The target was an EthD domain-containing protein from Winogradskyella.

Target sequence: MFKISVLYNNPENPSAFDAYYKEKHMPLVNQIEGLLNFELTRISSGPGGSPTDYYLLAELYFRDEEQMHESMGSPEGQATVDDLANFASAGVQIMVGKTVEW

Starting nanobody, numbered sequentially like the target: QVQLVESGGGLVQAGGTLKLSCAASGSFDYIAVVAWYRQAPGKQRELVASILPLLPDYYADSVKGRFTISKDNAENTLYLRMNSLKPEDTAVYYCKARVISRGKANFYWGQGTQVTVSS

Modelled complex:
């Protein structure tokens, strides 16, 4: 499978970030066709309980690279990308990968 | 209104090179998504290559290493450079683009350009 990992920096207002994500962003993500799975992880700490610069990890799963590009290149996929500017001003890192079975 | 017009198709011998162009005209601010599709006779249209925001460029397995997608923002033109062409690449090629104008986004398709690769 192919995966897009979206790693969000700590926002200035975590409560506003969470409210927007749940009420506005997630409904857009749910409209993406060909998305096999969508996972959210709250980042709580670094090694040994140390502080971290990161707040939330979103992971989007697709059958293959072609499906990822068809889905993300669609109006629904592009709407989710456009929406990042509305709540993710503290920054994001985006990584694309292929899942491995070792 | 925005129009996409493909050019650069034609007849070429196997092993040859073609460069397709897709010129965007009309009133708009910028182009955000570009893609090339192809449709061979009796087959479904397939995604050949695409450039999306925030993702690596995509190439279909059948064209990897042979085709290169690009865009020229100054000329509002999308390109597909096709090297080492094979008879299997024979198809009508379509460009597709997402165009931004005054905060609104729309997808447009070109009319298509024929590519024929003879053995």
């Amino acid at each position: 499978m192919f995966k897009i990992s979206v790693l969000y920096n700590n926002p200035e207002n975590p409560s506003a970030f969470d409210a927007y994500y749940k009420e506005k962003h997630m409904p857009l993500v749910n409209q993406i066709e060909g998305l096999l799975n969508f996972e959210l992880t709250r980042i709580s700490s670094g090694p040994g309980g140390s502080p971290t610069d990161y707040y939330l990890l979103a992971e989007l799963y697709f059958r293959d690279e072609e499906q990822m590009h068809e889905s993300m290149g669609s109006p629904e996929g592009q709407a989710t990308v456009d929406d990042l500017a509305n709540f993710a001003s503290a920054g994001v890192q985006i990584m694309v990968g292929k899942t491995v079975e070792w | 209104q925005v129009q996409l017009v493909e050019s650069g198709g034609g007849l070429v011998q196997a092993g040859g090179t073609l460069k397709l162009s897709c010129a965007a005209s009309g009133s708009f601010d910028y182009i955000a998504v570009v893609a090339w599709y192809r449709q061979a006779p009796g087959k479904q249209r397939e995604l050949v290559a695409s450039i999306l925001p925030l993702l690596p460029d995509y190439y279909a397995d059948s064209v990897k290493g042979r085709f290169t997608i690009s865009k020229d923002n100054a000329e509002n033109t999308l390109y597909l450079r096709m090297n080492s062409l094979k008879p299997e690449d024979t198809a009508v090629y379509y460009c597709k683009a997402r165009v931004i104008s005054r905060g609104k986004a729309n997808f447009y398709w070109g009319q298509g350009t024929q590519v024929t690769v003879s053995s």

All structures and binding outcomes here were computed predictions, not experimental measurements.

## Mutant 1: S50D

S50D was worth a look, because it improved predicted binding. In the binder's CDR2, serine had hydrogen-bonded to target H69, and aspartate kept that bond while also packing against the histidine. A carboxylate was plausibly a better partner for the imidazole ring than a small hydroxyl. This mutant became the parent sequence.

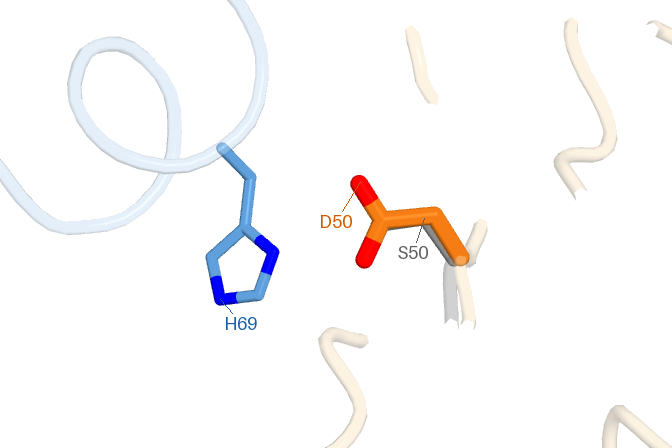
S50D beside target H69, with the old side chain gray, the new one orange and the target blue. These views use one predicted model apiece and draw its polar contacts as dashes; a bond that most other predictions lack is treated as absent in the text.

## Mutant 2: V33A+A105G

V33A+A105G, when placed in the parent sequence, shifted predicted binding favorably. In CDR1, V33 had rested against target Q78, which alanine only grazed, while CDR3 position 105 had no lasting contact in either form. Hydrogen bonds from the binder's P56 backbone to target H69 and from binder R98 to target Q78 disappeared. The contacts did not explain the gain, and both mutations were carried forward.

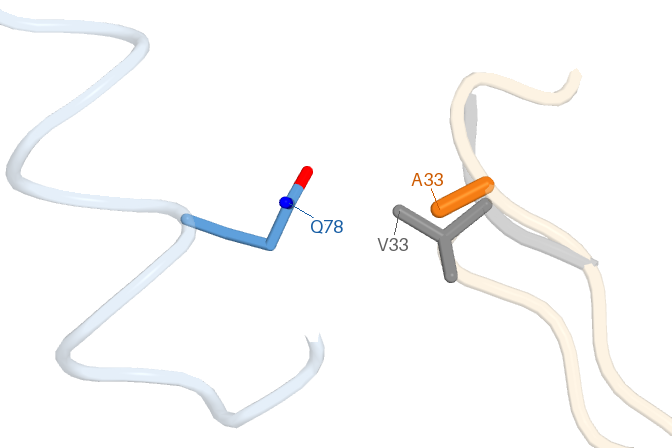
V33A beside target Q78.

## Mutant 3: P56G+Y58A

The P56G+Y58A mutant was expected to bind far more weakly than the parent sequence. In CDR2, glycine gave up proline's contact with target V96, and alanine reached target E65 and H69 but no longer E66. Binder Y37 also lost its hydrogen bond to target E70. A looser loop and the missing aromatic ring may both have contributed, and neither mutation was kept.

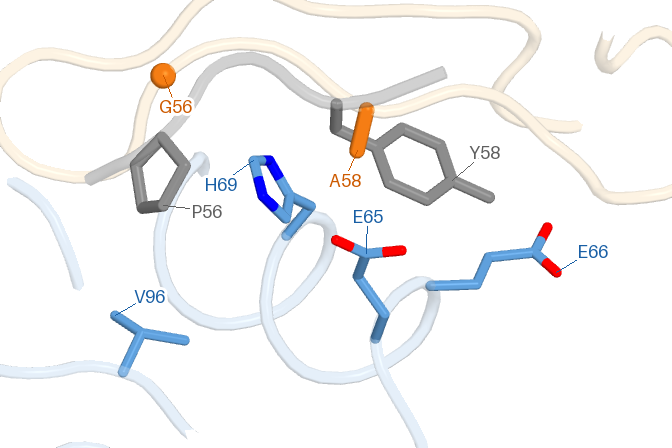
P56G+Y58A with target E65, E66, H69 and V96.

## Mutant 4: D50S+P53E

When D50S+P53E was introduced, the modelled complex was much weaker. Serine retained the hydrogen bond to target H69 without the packing. Binder P53 had brushed target Q78 and V81, whereas glutamate found no stable partner. The hydrogen bonds lost in mutant 2 returned, but did not compensate. Undoing S50D probably accounted for part of the loss, and the parent sequence stood.

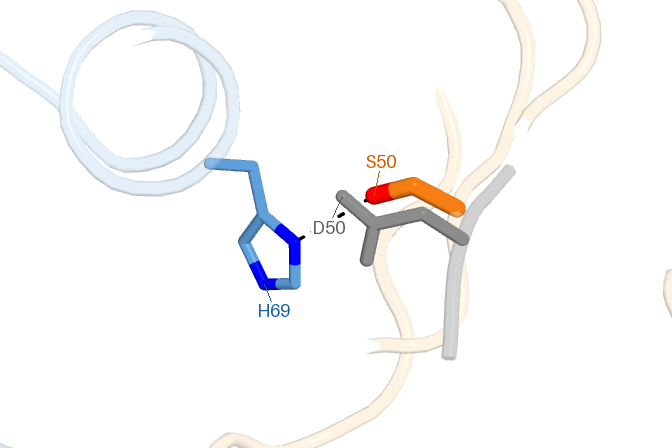
D50S beside target H69.

## Mutant 5: A32T+V99A

The A32T+V99A substitutions enhanced predicted affinity. Neither position, in CDR1 and CDR3 respectively, held a steady target contact before or after. However, binder A33 now settled against target Q78, and binder K96 hydrogen-bonded to the backbone of target G73. This suggested an indirect effect on how the loops sat. Both mutations joined the parent sequence.

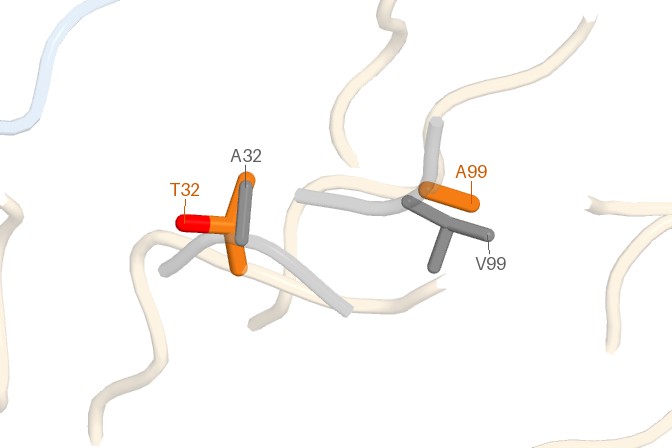
A32T+V99A, with no target residue close enough to be drawn.

## Mutant 6: L55I+Y58H

Next came L55I+Y58H, which badly hurt predicted binding. In CDR2, isoleucine stayed against target H69 and M72 but traded I4 for V96. Histidine kept tyrosine's partners, target E65, E66 and H69. In the binder's framework, Y37 lost its packing against target E70, and L47 against target H69. The altered side-chain shapes may have unsettled the fit, and the pair was dropped.

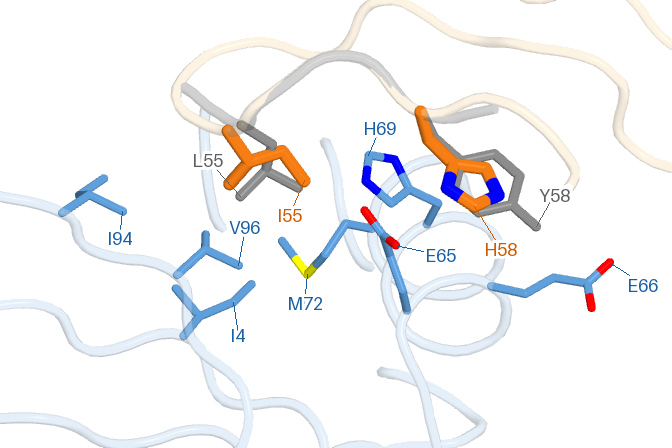
L55I+Y58H with target I4, E65, E66, H69, M72, I94 and V96.

## Mutant 7: F107Q

F107Q merited a look, because it left predicted binding about where it was. The CDR3 phenylalanine had lain across target G73, S74, P75 and Q78, while glutamine touched only P75. The ring's broader coverage therefore seemed dispensable, at least with glutamine in its place. The parent sequence retained F107.

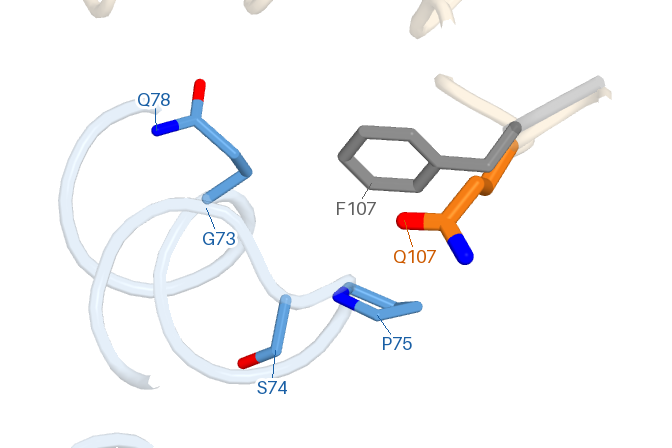
F107Q with target G73, S74, P75 and Q78.

## Mutant 8: L52F+F107L

Placed in the parent sequence, L52F+F107L shifted predicted binding sharply for the worse. Binder F52 met target H69, M72 and G73 as leucine had, and L107 kept only target S74 and P75. Binder A33 and L47 lost their packing. Since position 107 had tolerated glutamine, crowding by the ring at 52 was the likelier cause, though it was not isolated. Neither mutation was kept.

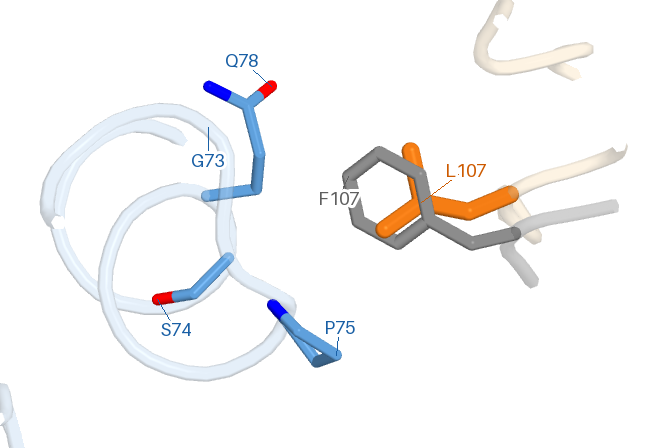
F107L with target G73, S74, P75 and Q78.

## Mutant 9: Y58R+R98E

The Y58R+R98E mutant was expected to bind much more weakly than the parent sequence, and was discarded. It could not be placed reliably on the target, so its contacts were unknown. Binder Y58 had covered target E65, E66 and H69, and R98 in CDR3 had formed a salt bridge with target D82. Glutamate at 98 would presumably repel that aspartate.

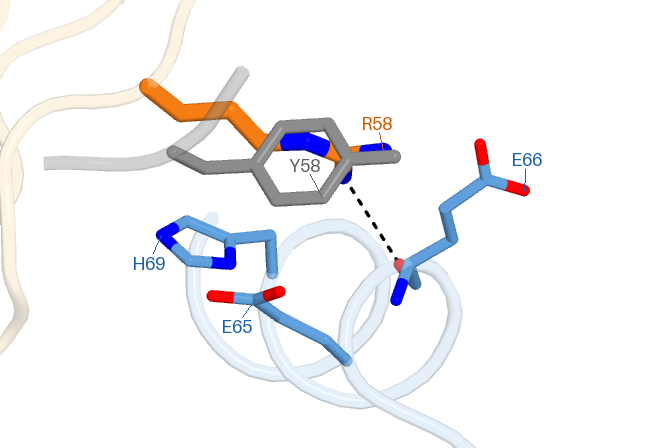
Y58R with target E65, E66 and H69.

## Mutant 10: A33Q+L52K

With A33Q+L52K introduced, the predicted complex was far weaker, and its geometry was uncertain. Binder A33 had sat against target Q78, and L52 against target H69, M72 and G73. Burying a charge at 52 or lengthening the side chain at 33 could each have spoiled the fit. The parent sequence was unchanged.

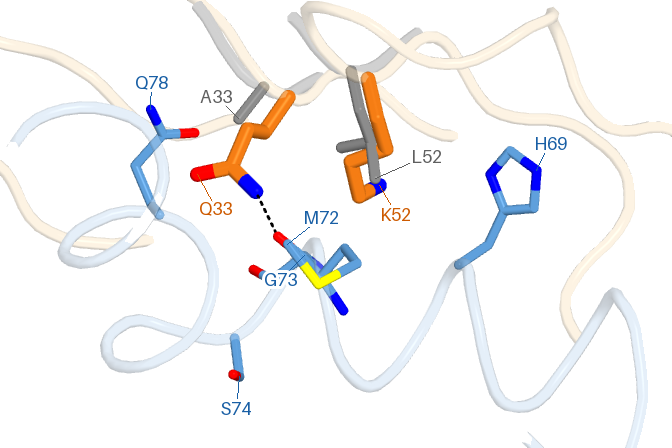
A33Q+L52K with target H69, M72, G73, S74 and Q78.

## Mutant 11: P56A+R98H

The P56A+R98H substitutions greatly reduced predicted affinity. Alanine lost proline's contact with target V96 and only skimmed H69. Histidine still met target Q78 but, being shorter and mostly uncharged, did not reproduce arginine's salt bridge to target D82. Binder Y37 also stopped packing against target E70. Either mutation could have been responsible, and both were dropped.

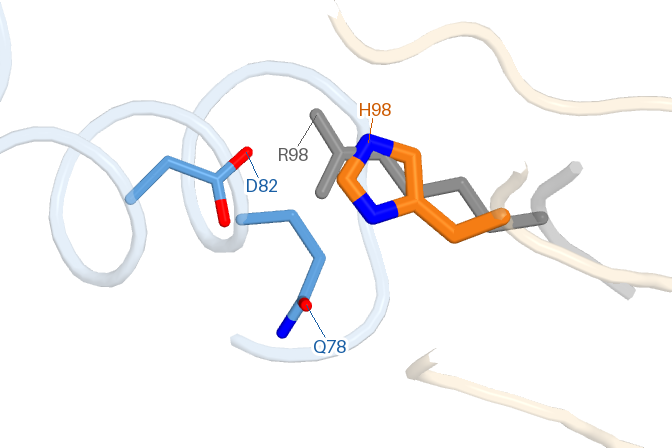
R98H with target Q78 and D82.

## Mutant 12: A33G+Y58F

Then came A33G+Y58F, which hurt predicted binding. Glycine lost alanine's contact with target Q78. Phenylalanine preserved the packing against target E65, E66 and H69, although binder Y37 lost its own against target E70. The missing methyl at 33, the missing hydroxyl at 58 or both may have mattered. The parent sequence stood.

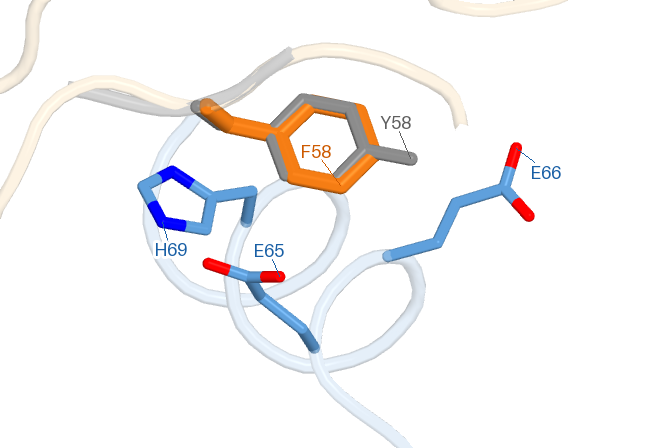
Y58F with target E65, E66 and H69.

## Mutant 13: A33P+D50S

A33P+D50S deserved a look, because it severely impaired predicted binding. No dependable arrangement of the complex emerged. The mutations removed the aspartate that had engaged target H69, and replaced the alanine facing target Q78 with a proline that may have distorted the CDR1 backbone. Neither was carried forward.

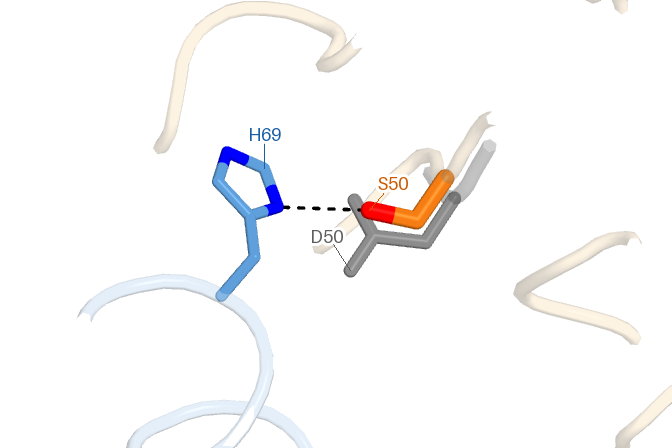
D50S beside target H69.

## Mutant 14: P56E+F107W

In the parent sequence, P56E+F107W caused a large unfavorable shift in predicted binding. Glutamate lost proline's contact with target V96, and tryptophan held target G73, P75 and Q78 but not S74. Binder A33 and Y37 lost packing, and K96 lost its hydrogen bond to target G73. Every replacement of binder P56 had now broken the same contact, which implicated the proline, although it never changed alone. The pair was discarded.

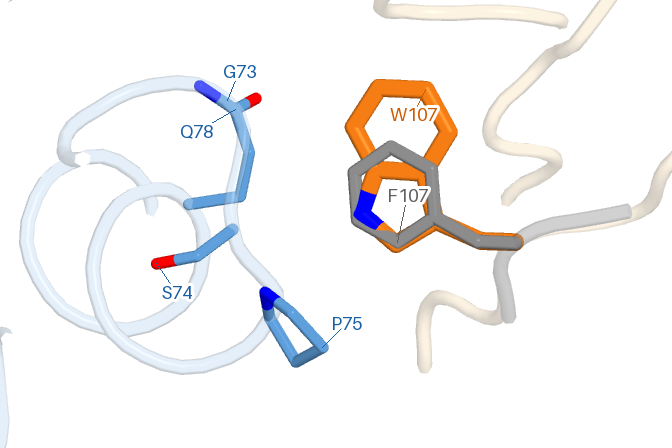
F107W with target G73, S74, P75 and Q78.

## Mutant 15: D50S+P53E

D50S+P53E, now in a parent sequence carrying A32T+V99A, was expected to weaken binding, though less drastically than in mutant 4. Serine again kept only the hydrogen bond to target H69, and glutamate lost proline's light touch on target Q78 and V81. Binder R98 regained its hydrogen bond to target Q78, while binder L47 slipped off target H69. The pair was again dropped.

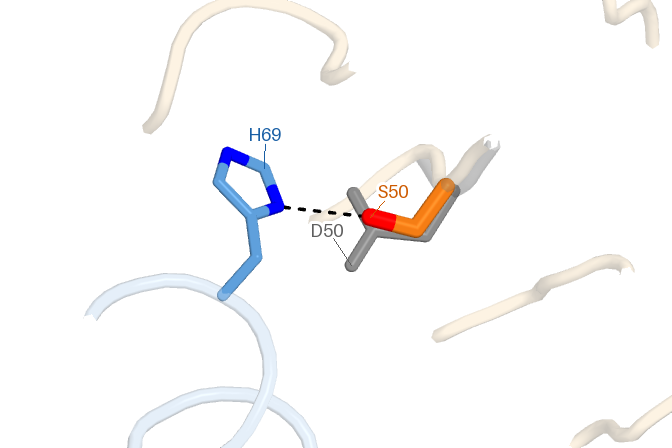
D50S beside target H69.

## Mutant 16: D50S+L55I

When D50S+L55I was introduced, the computed complex was weaker. Serine hydrogen-bonded to target H69 without aspartate's packing, and isoleucine again exchanged target I4 for V96. Losing D50 might alone have explained the result, so the cost of L55I remained unclear. Neither mutation was kept.

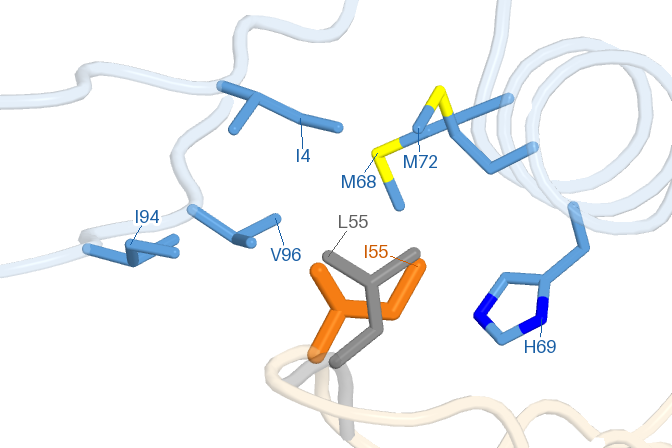
L55I with target I4, M68, H69, M72, I94 and V96.

## Mutant 17: Y58S+F107V

The Y58S+F107V substitutions reduced predicted affinity steeply and left no trustworthy placement on the target. They removed the binder's rings that had covered target E65, E66 and H69 on one side and target G73, S74, P75 and Q78 on the other. Given the tolerance for F107Q, losing Y58 was the more probable cause. The parent sequence stood.

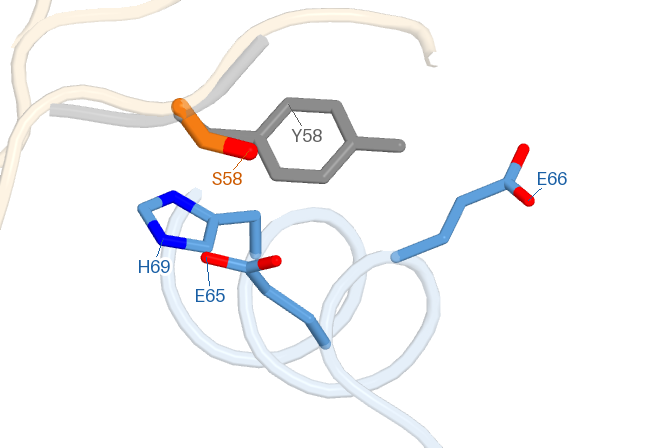
Y58S with target E65, E66 and H69.

## What the predictions favored

The best design was mutant 5, which carried A32T+V33A+S50D+V99A+A105G. It had a confidently modelled interface and was predicted to bind far better than the starting nanobody.

Final sequence: QVQLVESGGGLVQAGGTLKLSCAASGSFDYITAVAWYRQAPGKQRELVADILPLLPDYYADSVKGRFTISKDNAENTLYLRMNSLKPEDTAVYYCKARAISRGKGNFYWGQGTQVTVSS

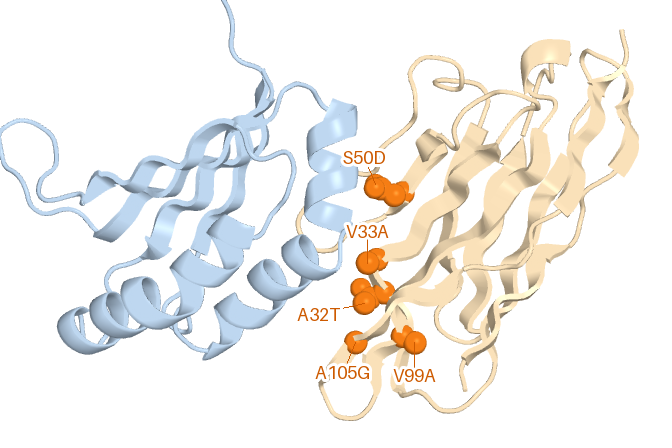
The final complex, with the target pale blue, the binder pale orange and side chains that differ from the start as orange spheres.

The predictions favored a binder whose CDR2 gathered around the helical target residue H69. Aspartate at binder position 50 had the firmest support, as the only gain traced to a single mutation. Around it, the preferred binder had leucines at 52 and 55 against target H69 and M72, proline at 56 against target V96, and tyrosine at 58 across target E65, E66 and H69. Small alanine at 33 faced target Q78, and positively charged arginine at 98 paired with target D82. These further preferences were inferred from paired mutations.

Binder Y37, L47, L54, K64 and K96 also made contacts but were never varied. Binder position 107 accepted glutamine, and mutations just outside the interface were able to help. The predictions argued against returning to serine at 50 or replacing P56, Y58 or R98. They also disfavored the pairs that put a ring or a charge at 52, glutamate at 53, isoleucine at 55, or glycine, proline or glutamine at 33.